# Designing a minibinder against an IclR-ED domain protein

The target is an IclR-ED domain-containing protein from Actinomycetes.

Target sequence: MGRPSVAHATATGKVMLAFGAGGLPSVPLAARTRRTITTRAALEQELERVRARGWAESIGEREDDLNAVAAPISDNRSAPVAILGVQGPASRFNAKRIRAAIVLLREHAEGLSAALGARRPV

Starting binder sequence: SLLLAMRVEFDGIRLFPAFRDGDDFVELDEEEVSEDSGYSEESLARFRAEFEAFAREIAALLAQ

Backbone model:
């Protein structure tokens, strides 16, 4: 196995795990901060939420002062072809701004998907 | 194609698409031309315009 995975600790990584074809990482879930999800059971629960709501967040989970949100961009295939992300320092990308950004993220991820010809798979 | 420079930053907050590259997703850091993306020029132009609209709205949100 190559580099340790941090996909469990990033918003883009959670989107990849939730909507991608692969399973959970086979390597240990490294603790990057005290907020990092470090058990497979907790990660599975988080990914279920991500799949249900259509977007992921990472709130100080990769680095203490780093917040991020992400949503999948899909074309007419089943797996995402891209991921739309927003990230920044927690002091600037705070909870209020994150809540507002999620609204925009969902809307524009859908628009980006439509631009690439998003349709239901045959 | 203009997918290549779609990383934008406002007030320390970064906006980006990350594109599939094999089994992973990567931000396009430098100019990246994909002649074989599988998407028409019109689709890519619409994609860029939508991302730019997203960026403008995020910038407006951050200005409040």
């Amino acid at each position: 196995m190559g580099r340790p995975s941090v996909a469990h600790a990033t918003a883009t990584g959670k989107v990849m795990l939730a909507f991608g074809a692969g399973g959970l990482p086979s390597v240990p879930l490294a603790a990057r901060t005290r907020r990092t999800i470090t058990t497979r059971a907790a990660l599975e629960q988080e990914l279920e939420r991500v799949r249900a709501r259509g977007w992921a967040e990472s709130i100080g989970e990769r680095e203490d002062d780093l917040n991020a949100v992400a949503a999948p961009i899909s074309d007419n295939r089943s797996a995402p072809v891209a991921i739309l992300g927003v990230q920044g320092p927690a002091s600037r990308f705070n909870a209020k701004r994150i809540r507002a950004a999620i609204v925009l993220l969902r809307e524009h991820a859908e628009g980006l998907s439509a631009a690439l010809g998003a349709r239901r798979p045959v | 194609s203009l997918l290549l420079a779609m990383r934008v930053e406002f007030d320390g907050i970064r906006l980006f698409p990350a594109f599939r590259d094999g089994d992973d997703f990567v931000e396009l850091d430098e100019e990246e031309v994909s002649e074989d993306s599988g998407y028409s020029e019109e689709s890519l132009a619409r994609f860029r315009a939508e991302f730019e609209a997203f960026a403008r709205e995020i910038a407006a949100l951050l200005a409040q």

All structures and binding outcomes here come from computation, and none has been measured.

## The paired strand and the helix beside it

Q: The first mutant makes A18I, R20Q, F25Y and Y39D in the starting binder, our initial baseline. Binder Ala18 and Arg20 pair with the backbone of target Ile83 and Val81, Phe25 covers target Met16 and Pro80 through Ile83, and Tyr39 meets target Asp75 and Leu116. Is binding predicted to improve?

A: No, it is predicted to be far worse. Ile18 adds contact with target Thr12, but Gln20 loses a hydrogen bond to target Pro80 and Asp39 holds no lasting contact. A short acid may suit the acidic and nonpolar surface beside position 39 poorly.

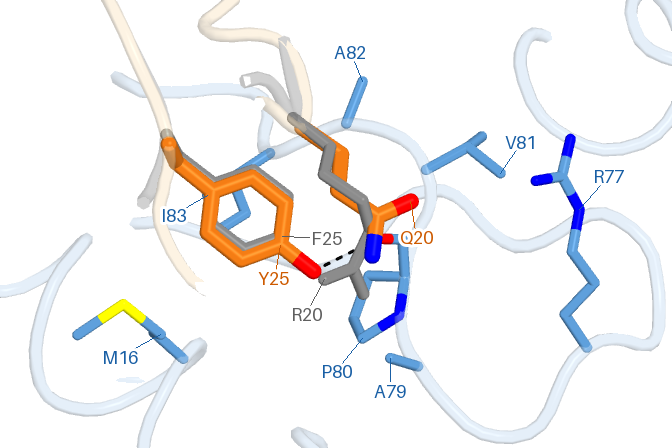
F25Y and R20Q near target Met16 and Pro80 through Ile83, with old side chains gray, new ones orange and target residues blue. Here and below, any dashes link polar atoms that lie close in one sampled model; the discussion ignores those that don't recur across predictions.

Q: Binder Arg14 pairs with target Gln87, Phe25 covers the target's Met16 patch, and Glu50 and Glu57 hydrogen-bond to target His108. Are R14L, F25Y, E50V and E57L together expected to increase affinity?

A: No, a large decrease is expected. No reliable bound arrangement emerges, so the new contacts are unknown. Valine and leucine side chains cannot hydrogen-bond to the histidine, which may contribute.

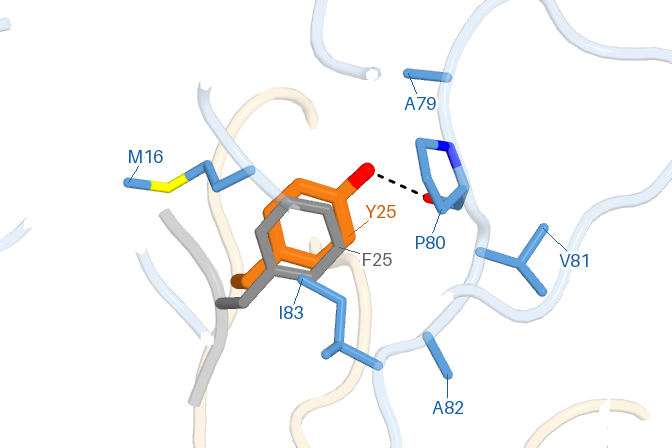
F25Y with target Met16 and Ala79 through Ile83.

Q: Binder Tyr39 bonds to target Asp75, Glu50 bonds to target His108, Ile58 rests on target Ala101 and Leu104, and Gln64 has no regular partner. With Y39V, E50S, I58H and Q64K, is modelled binding tighter or looser than the baseline's?

A: Much looser, by prediction. Val39 disengages, Ser50 keeps only target Leu112, and His58 only target Ala101. The shorter side chains at 39 and 50 probably cannot reach their polar partners.

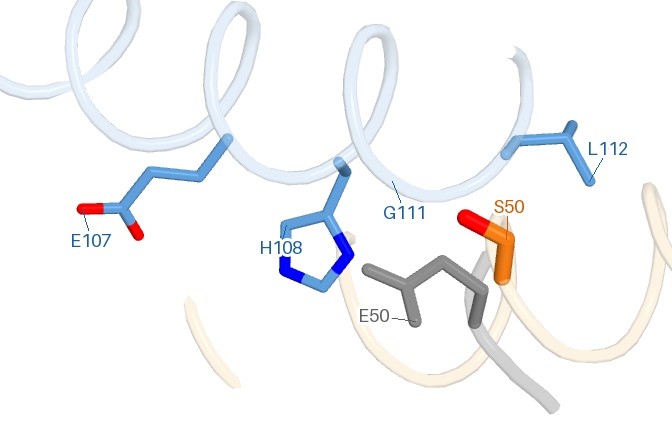
E50S with target Glu107, His108, Gly111 and Leu112.

Q: Binder Arg14 lies against target Gln87, Phe19 against target Ala82, and Leu61 against target Arg97 and Ala100, while Ala53 grazes target His108. Does predicted binding fall after R14F, F19V, A53Q and L61A?

A: Yes, it is predicted to fall. Phe14 keeps the old contacts and Gln53 settles against the histidine, but Val19 and Ala61 hardly reach the target, and binder Arg20 loses its backbone pairing. Shrinking two hydrophobic side chains plausibly loosens the fit.

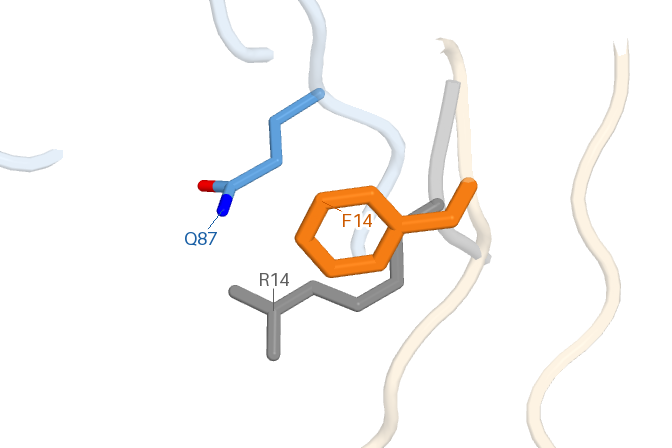
R14F beside target Gln87.

Q: Binder Arg20, Tyr39, Glu50 and Leu62 hydrogen-bond to target Val81, Asp75, His108 and Arg97, respectively. If built, would a mutant with R20M, Y39Q, E50D and L62H beat the baseline?

A: Probably not; it is predicted to fall far short. Its placement on the target is too uncertain for contacts to explain the result.

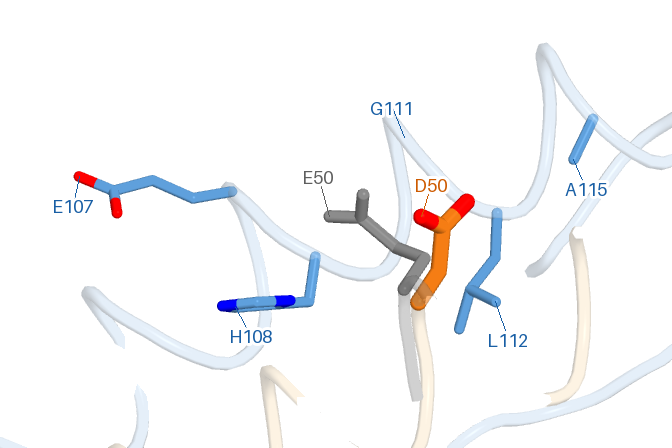
E50D with target His108, Gly111, Leu112 and Ala115.

Q: Binder Glu50 and Glu57 both bond to target His108, and Glu57 also sits near the like-charged target Glu107. Is the binder predicted to bind better with E50R and E57D?

A: No, the prediction is about the same, and the baseline stays. Both new residues bond to target His108, and Arg50 still rests on target Gly111 and Leu112. Preserving these contacts may matter more than the charge at position 50.

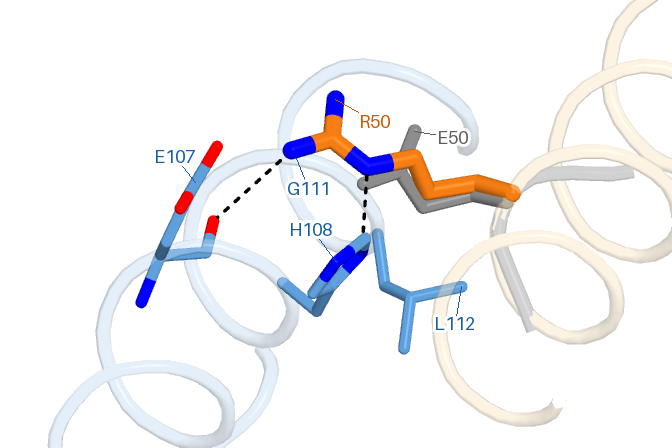
E50R with target Glu107, His108, Gly111 and Leu112.

## The strand and its entry loop

Q: Binder Arg14 and Ala18 pair with target Gln87 and Ile83, Leu15 skims target Gly85 and Val86, and Ser43 bonds to target Ala115. Should we expect higher affinity from R14S, L15S, A18L and S43A?

A: Yes, an increase is expected, and all four replacements enter the baseline. Both backbone pairings survive, Ser15 remains marginal, and Leu18 reaches target Thr12. Ala43 gives up the bond to target Ala115, but binder Arg46 forms one. Leucine's added packing may help, though no mutant isolates it.

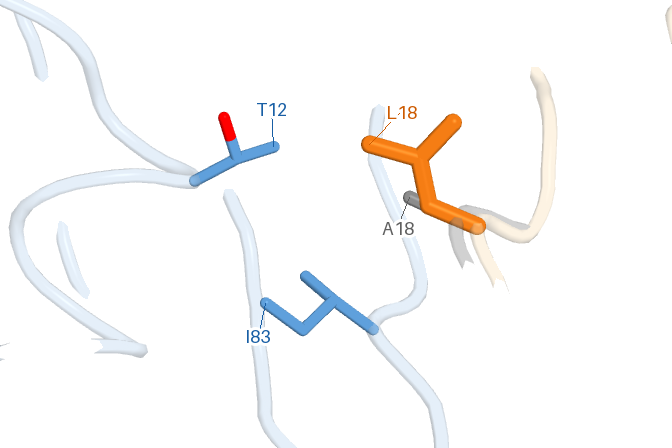
A18L with target Thr12 and Ile83.

Q: Binder Met6 has no lasting target contact, while Ile13 leans on target Arg92 and Phe93. Against the new baseline, is the mutant with M6F and I13V predicted to bind more tightly or more loosely?

A: More tightly, as modelled, so both replacements are carried forward. Phe6 stays off the interface, Val13 keeps only target Phe93, and binder Phe16 and Ile58 gain contact with target Val86. Binder Asp11 loses a salt bridge to target Arg97. The nearby hydrophobic residues may settle more closely, but neither replacement can be credited alone.

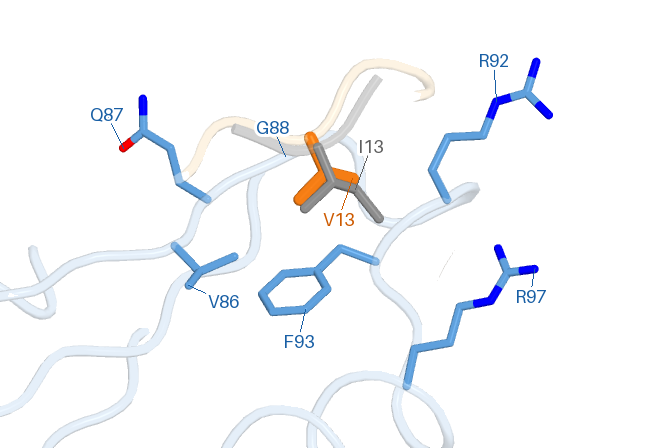
I13V with target Val86, Arg92, Phe93 and Arg97.

Q: Binder Pro17 brushes target Ile83 and Leu84, and Glu50 bonds to target His108. Do P17A and E50R lower predicted binding?

A: Yes, predicted binding drops. Ala17 makes the same faint contacts, Arg50 lacks the histidine bond this time, and binder Leu18 leaves target Thr12. Since E50R is tolerated alongside E57D in the starting binder, the cause may be its different surroundings or the loss of proline's rigidity.

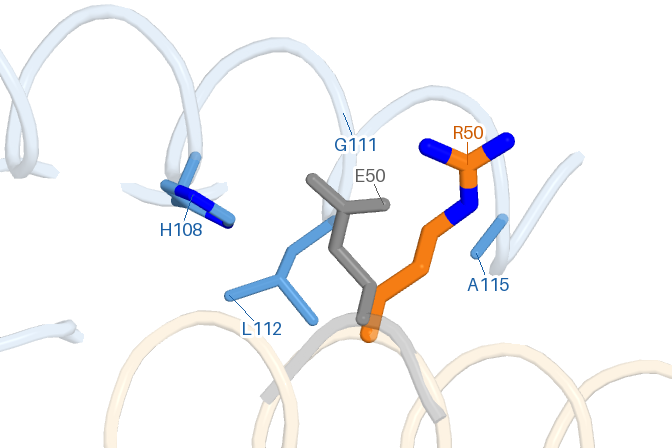
E50R with target His108, Gly111, Leu112 and Ala115.

Q: Binder Ser14 pairs with target Gln87, whereas Asp36 has no stable target partner. Would a mutant built with S14E and D36E outperform the baseline?

A: Probably not; far weaker binding is predicted. The binder shifts, neither glutamate engages, and binder Phe16 loses its backbone bond to target Gly85. Negative charge may be unwelcome on this strand, although the contacts do not show why.

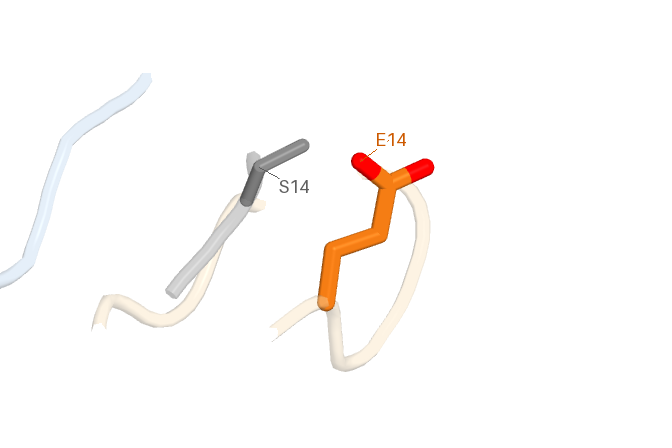
S14E, with the old binder overlaid on the new pose and no target residue near enough to draw.

## The hydrophobic patches and their rims

Q: Binder Pro17 and Arg20 line the target's strand, Phe47 contacts target Ile73, Leu112 and Leu116, and Phe54 nestles among target Leu84, Val86, Leu104, Leu105 and His108. Is modelled binding better with P17I, R20N, F47Y and F54H?

A: No, it is modelled as far worse. Ile17 reaches target Ile73 and Ala82, and Asn20 keeps its hydrogen bonds. However, Tyr47 retains only target Leu116, and His54 loses target Val86 and Leu104. More polar rings probably suit this greasy surface poorly.

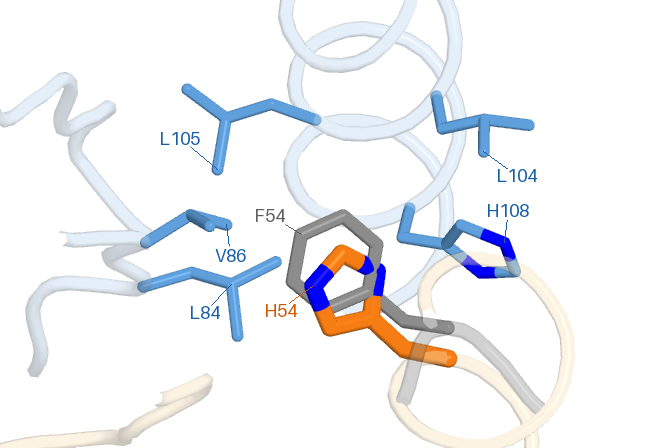
F54H among target Leu84, Val86, Leu104, Leu105 and His108.

Q: Binder Leu18 touches target Thr12, and Phe25 spans target Met16, Pro80, Ala82 and Ile83. Are L18H and F25I expected to raise affinity?

A: No, a steep decrease is expected. His18 preserves the old contacts, but Ile25 reaches only target Met16 and Ile83, and binder Val13 and Phe16 lose packing too. A branched side chain may be unable to cover the patch as a flat ring does.

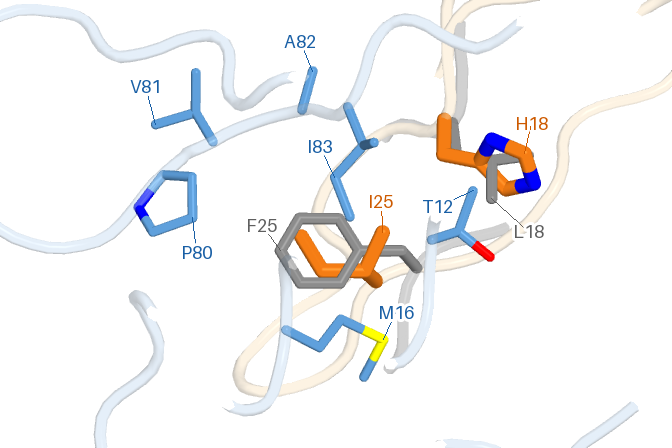
F25I and L18H with target Thr12, Met16 and Pro80 through Ile83.

Q: Binder Gly12 grazes target Pro89, Arg20 bonds to target Pro80 and Val81, Glu57 bonds to target His108, and Ile58 contacts target Val86, Ala101 and Leu104. Do G12N, R20Q, E57L and I58T make predicted binding tighter or looser?

A: Far looser, by prediction. Asn12 rests on target Pro89, but the bonds from positions 20 and 57 to target Pro80 and His108 vanish, and Thr58 makes only glancing contact. Lost hydrogen bonds and thinner hydrophobic packing may both contribute.

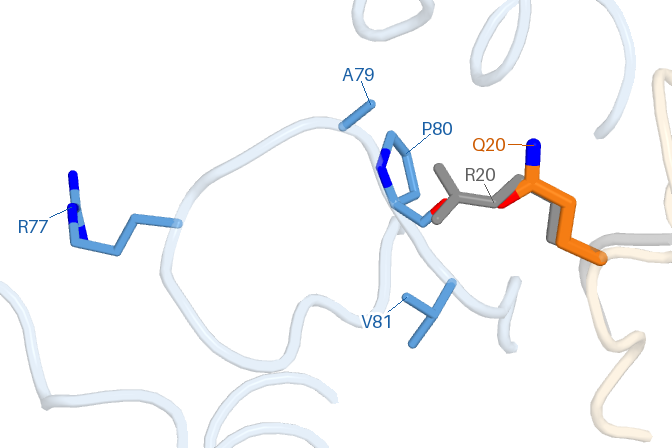
R20Q with target Arg77, Ala79, Pro80 and Val81.

Q: Binder Arg20 and Phe25 both meet target Pro80, while Leu62 and Gln64 make backbone hydrogen bonds to target Arg97. Does computed binding decline after R20H, F25Y, L62R and Q64I?

A: Yes, a sharp decline is computed. Arg62 and Ile64 still meet target Arg97, but the binder moves, leaving His20 and Tyr25 without steady partners. Binder Ser14 also comes unpaired, suggesting disruption along the whole strand.

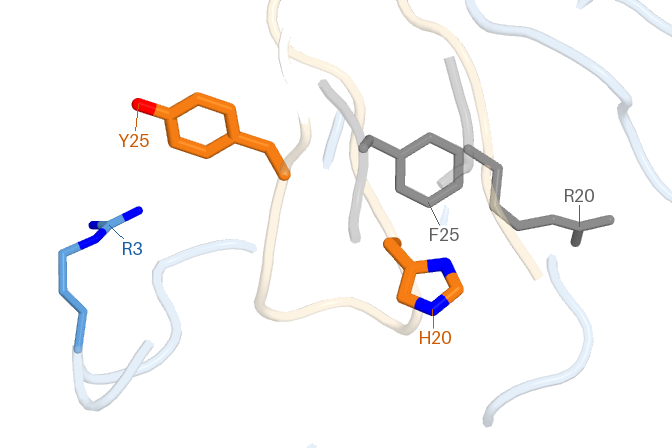
F25Y and R20H with target Arg3, the old binder overlaid on the new pose.

Q: Binder Phe25 covers the target's Met16 patch, and Phe47 bridges target Ile73, Leu112 and Leu116. If made, would the mutant with F25Y and F47L beat the baseline?

A: Probably not; it is predicted to trail badly. In a shifted complex, Tyr25 touches target Ala7 and Met16, and Leu47 only target Leu112. An added hydroxyl and a lost ring could each spoil the fit. Every mutant containing F25Y fares poorly, but none tests it alone.

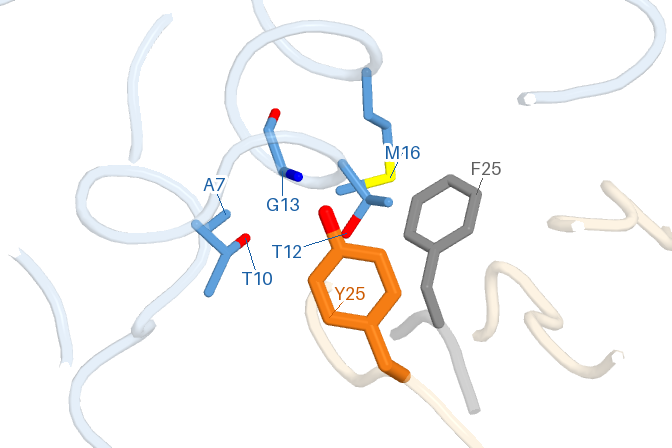
F25Y with target Ala7, Thr12 and Met16, the old binder overlaid on the new pose.

## The loop and the length of the strand

Q: Binder Arg7 lightly touches target Gln87, and Gly12 skims target Gln87 through Pro89. Is better binding predicted with R7E and G12V?

A: No, much worse binding is predicted. Glu7 has no lasting contact, and Val12 presses on target Arg92, which loses its salt bridge to binder Asp11. The loop may need glycine's small size or flexibility, though the charge reversal could also matter.

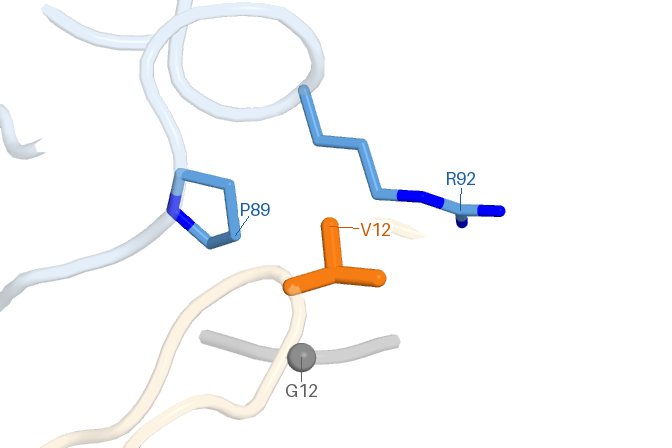
G12V with target Pro89 and Arg92.

Q: Binder Ser14 and Phe16 pair with target Gln87 and Gly85, Tyr39 bonds to target Asp75, and Leu62 meets target Arg97. Is affinity expected to rise with S14Y, F16Q, Y39F and L62V?

A: No, a large fall is expected. The binder repositions, Tyr14 and Gln16 disengage, and Val62 scarcely reaches the target. Phe39 contacts target Val81 and Leu116 but lacks the hydrogen-bonding hydroxyl. Removing the ring at 16 may help unseat the strand.

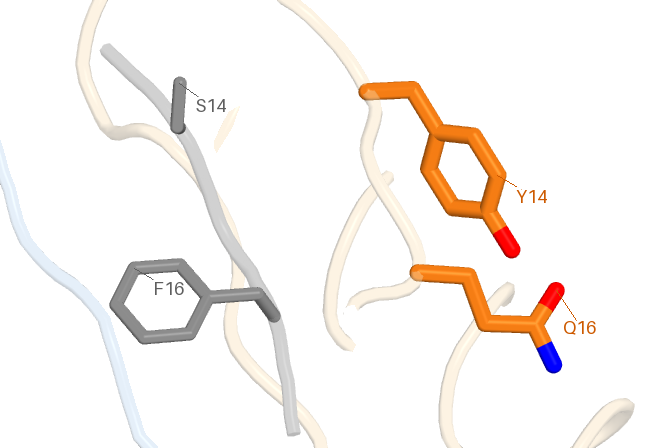
F16Q and S14Y, with the old binder overlaid on the new pose and no target residue within drawing range.

Q: Binder Leu18 and Phe25 both meet target Ile83, Arg46 brushes target Ala115, and Glu50 bonds to target His108. Relative to the baseline, is predicted binding tighter or looser with L18H, F25L, R46Y and E50S?

A: Much looser, as modelled. Tyr46 lies against target Leu112, Ala115 and Arg119, but the binder shifts, His18 and Leu25 lose contact, and Ser50 keeps only target Leu112. Extra helix packing apparently cannot offset the losses along the strand.

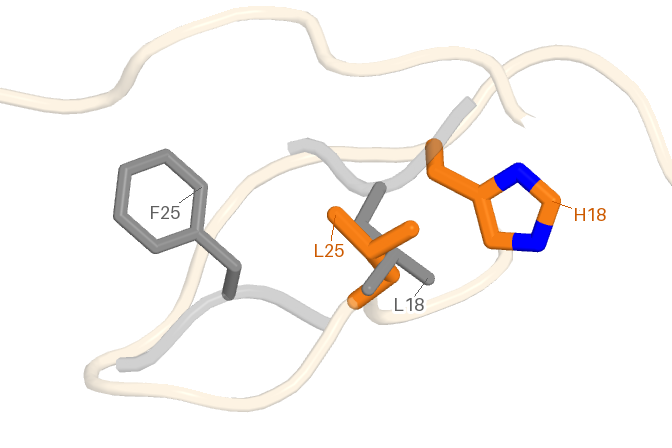
F25L and L18H, with the old binder overlaid on the new pose and no target residue close enough to show.

## The whole interface

The best design by prediction carries M6F, I13V, R14S, L15S, A18L and S43A, and its interface is modelled with confidence.

Final binder sequence: SLLLAFRVEFDGVSSFPLFRDGDDFVELDEEEVSEDSGYSEEALARFRAEFEAFAREIAALLAQ

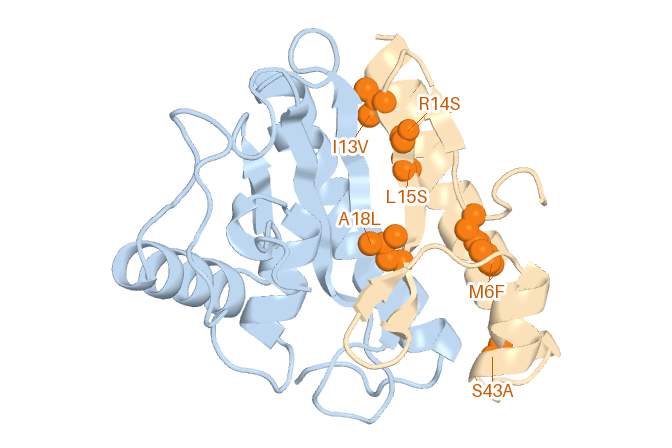
The final complex, with the target pale blue, the binder pale orange and side chains that differ from the start as orange spheres.

The predictions favor a binder strand whose positions 14, 16, 18 and 20 pair with the backbone of target Gln87, Gly85, Ile83 and Val81. The preferred set is a small serine, an aromatic phenylalanine, a leucine reaching target Thr12, and an arginine bonding to target Pro80. Leading into the strand, they favor an acid at 11 for target Arg92, glycine at 12 and a compact hydrophobic residue at 13.

On the target's nonpolar patches, they favor binder phenylalanines at 25, 47 and 54, with sizeable aliphatic residues at 58 and 61. At the rim, they favor binder Tyr39 for target Asp75 and hydrogen-bonding side chains at 50 and 57 for target His108.

Because the replacements come in groups, each preference is an inference. The predictions nonetheless argue against shrinking the contacting phenylalanines or making them polar, removing the rim's hydrogen bonds, crowding position 12, or placing an acid at 14.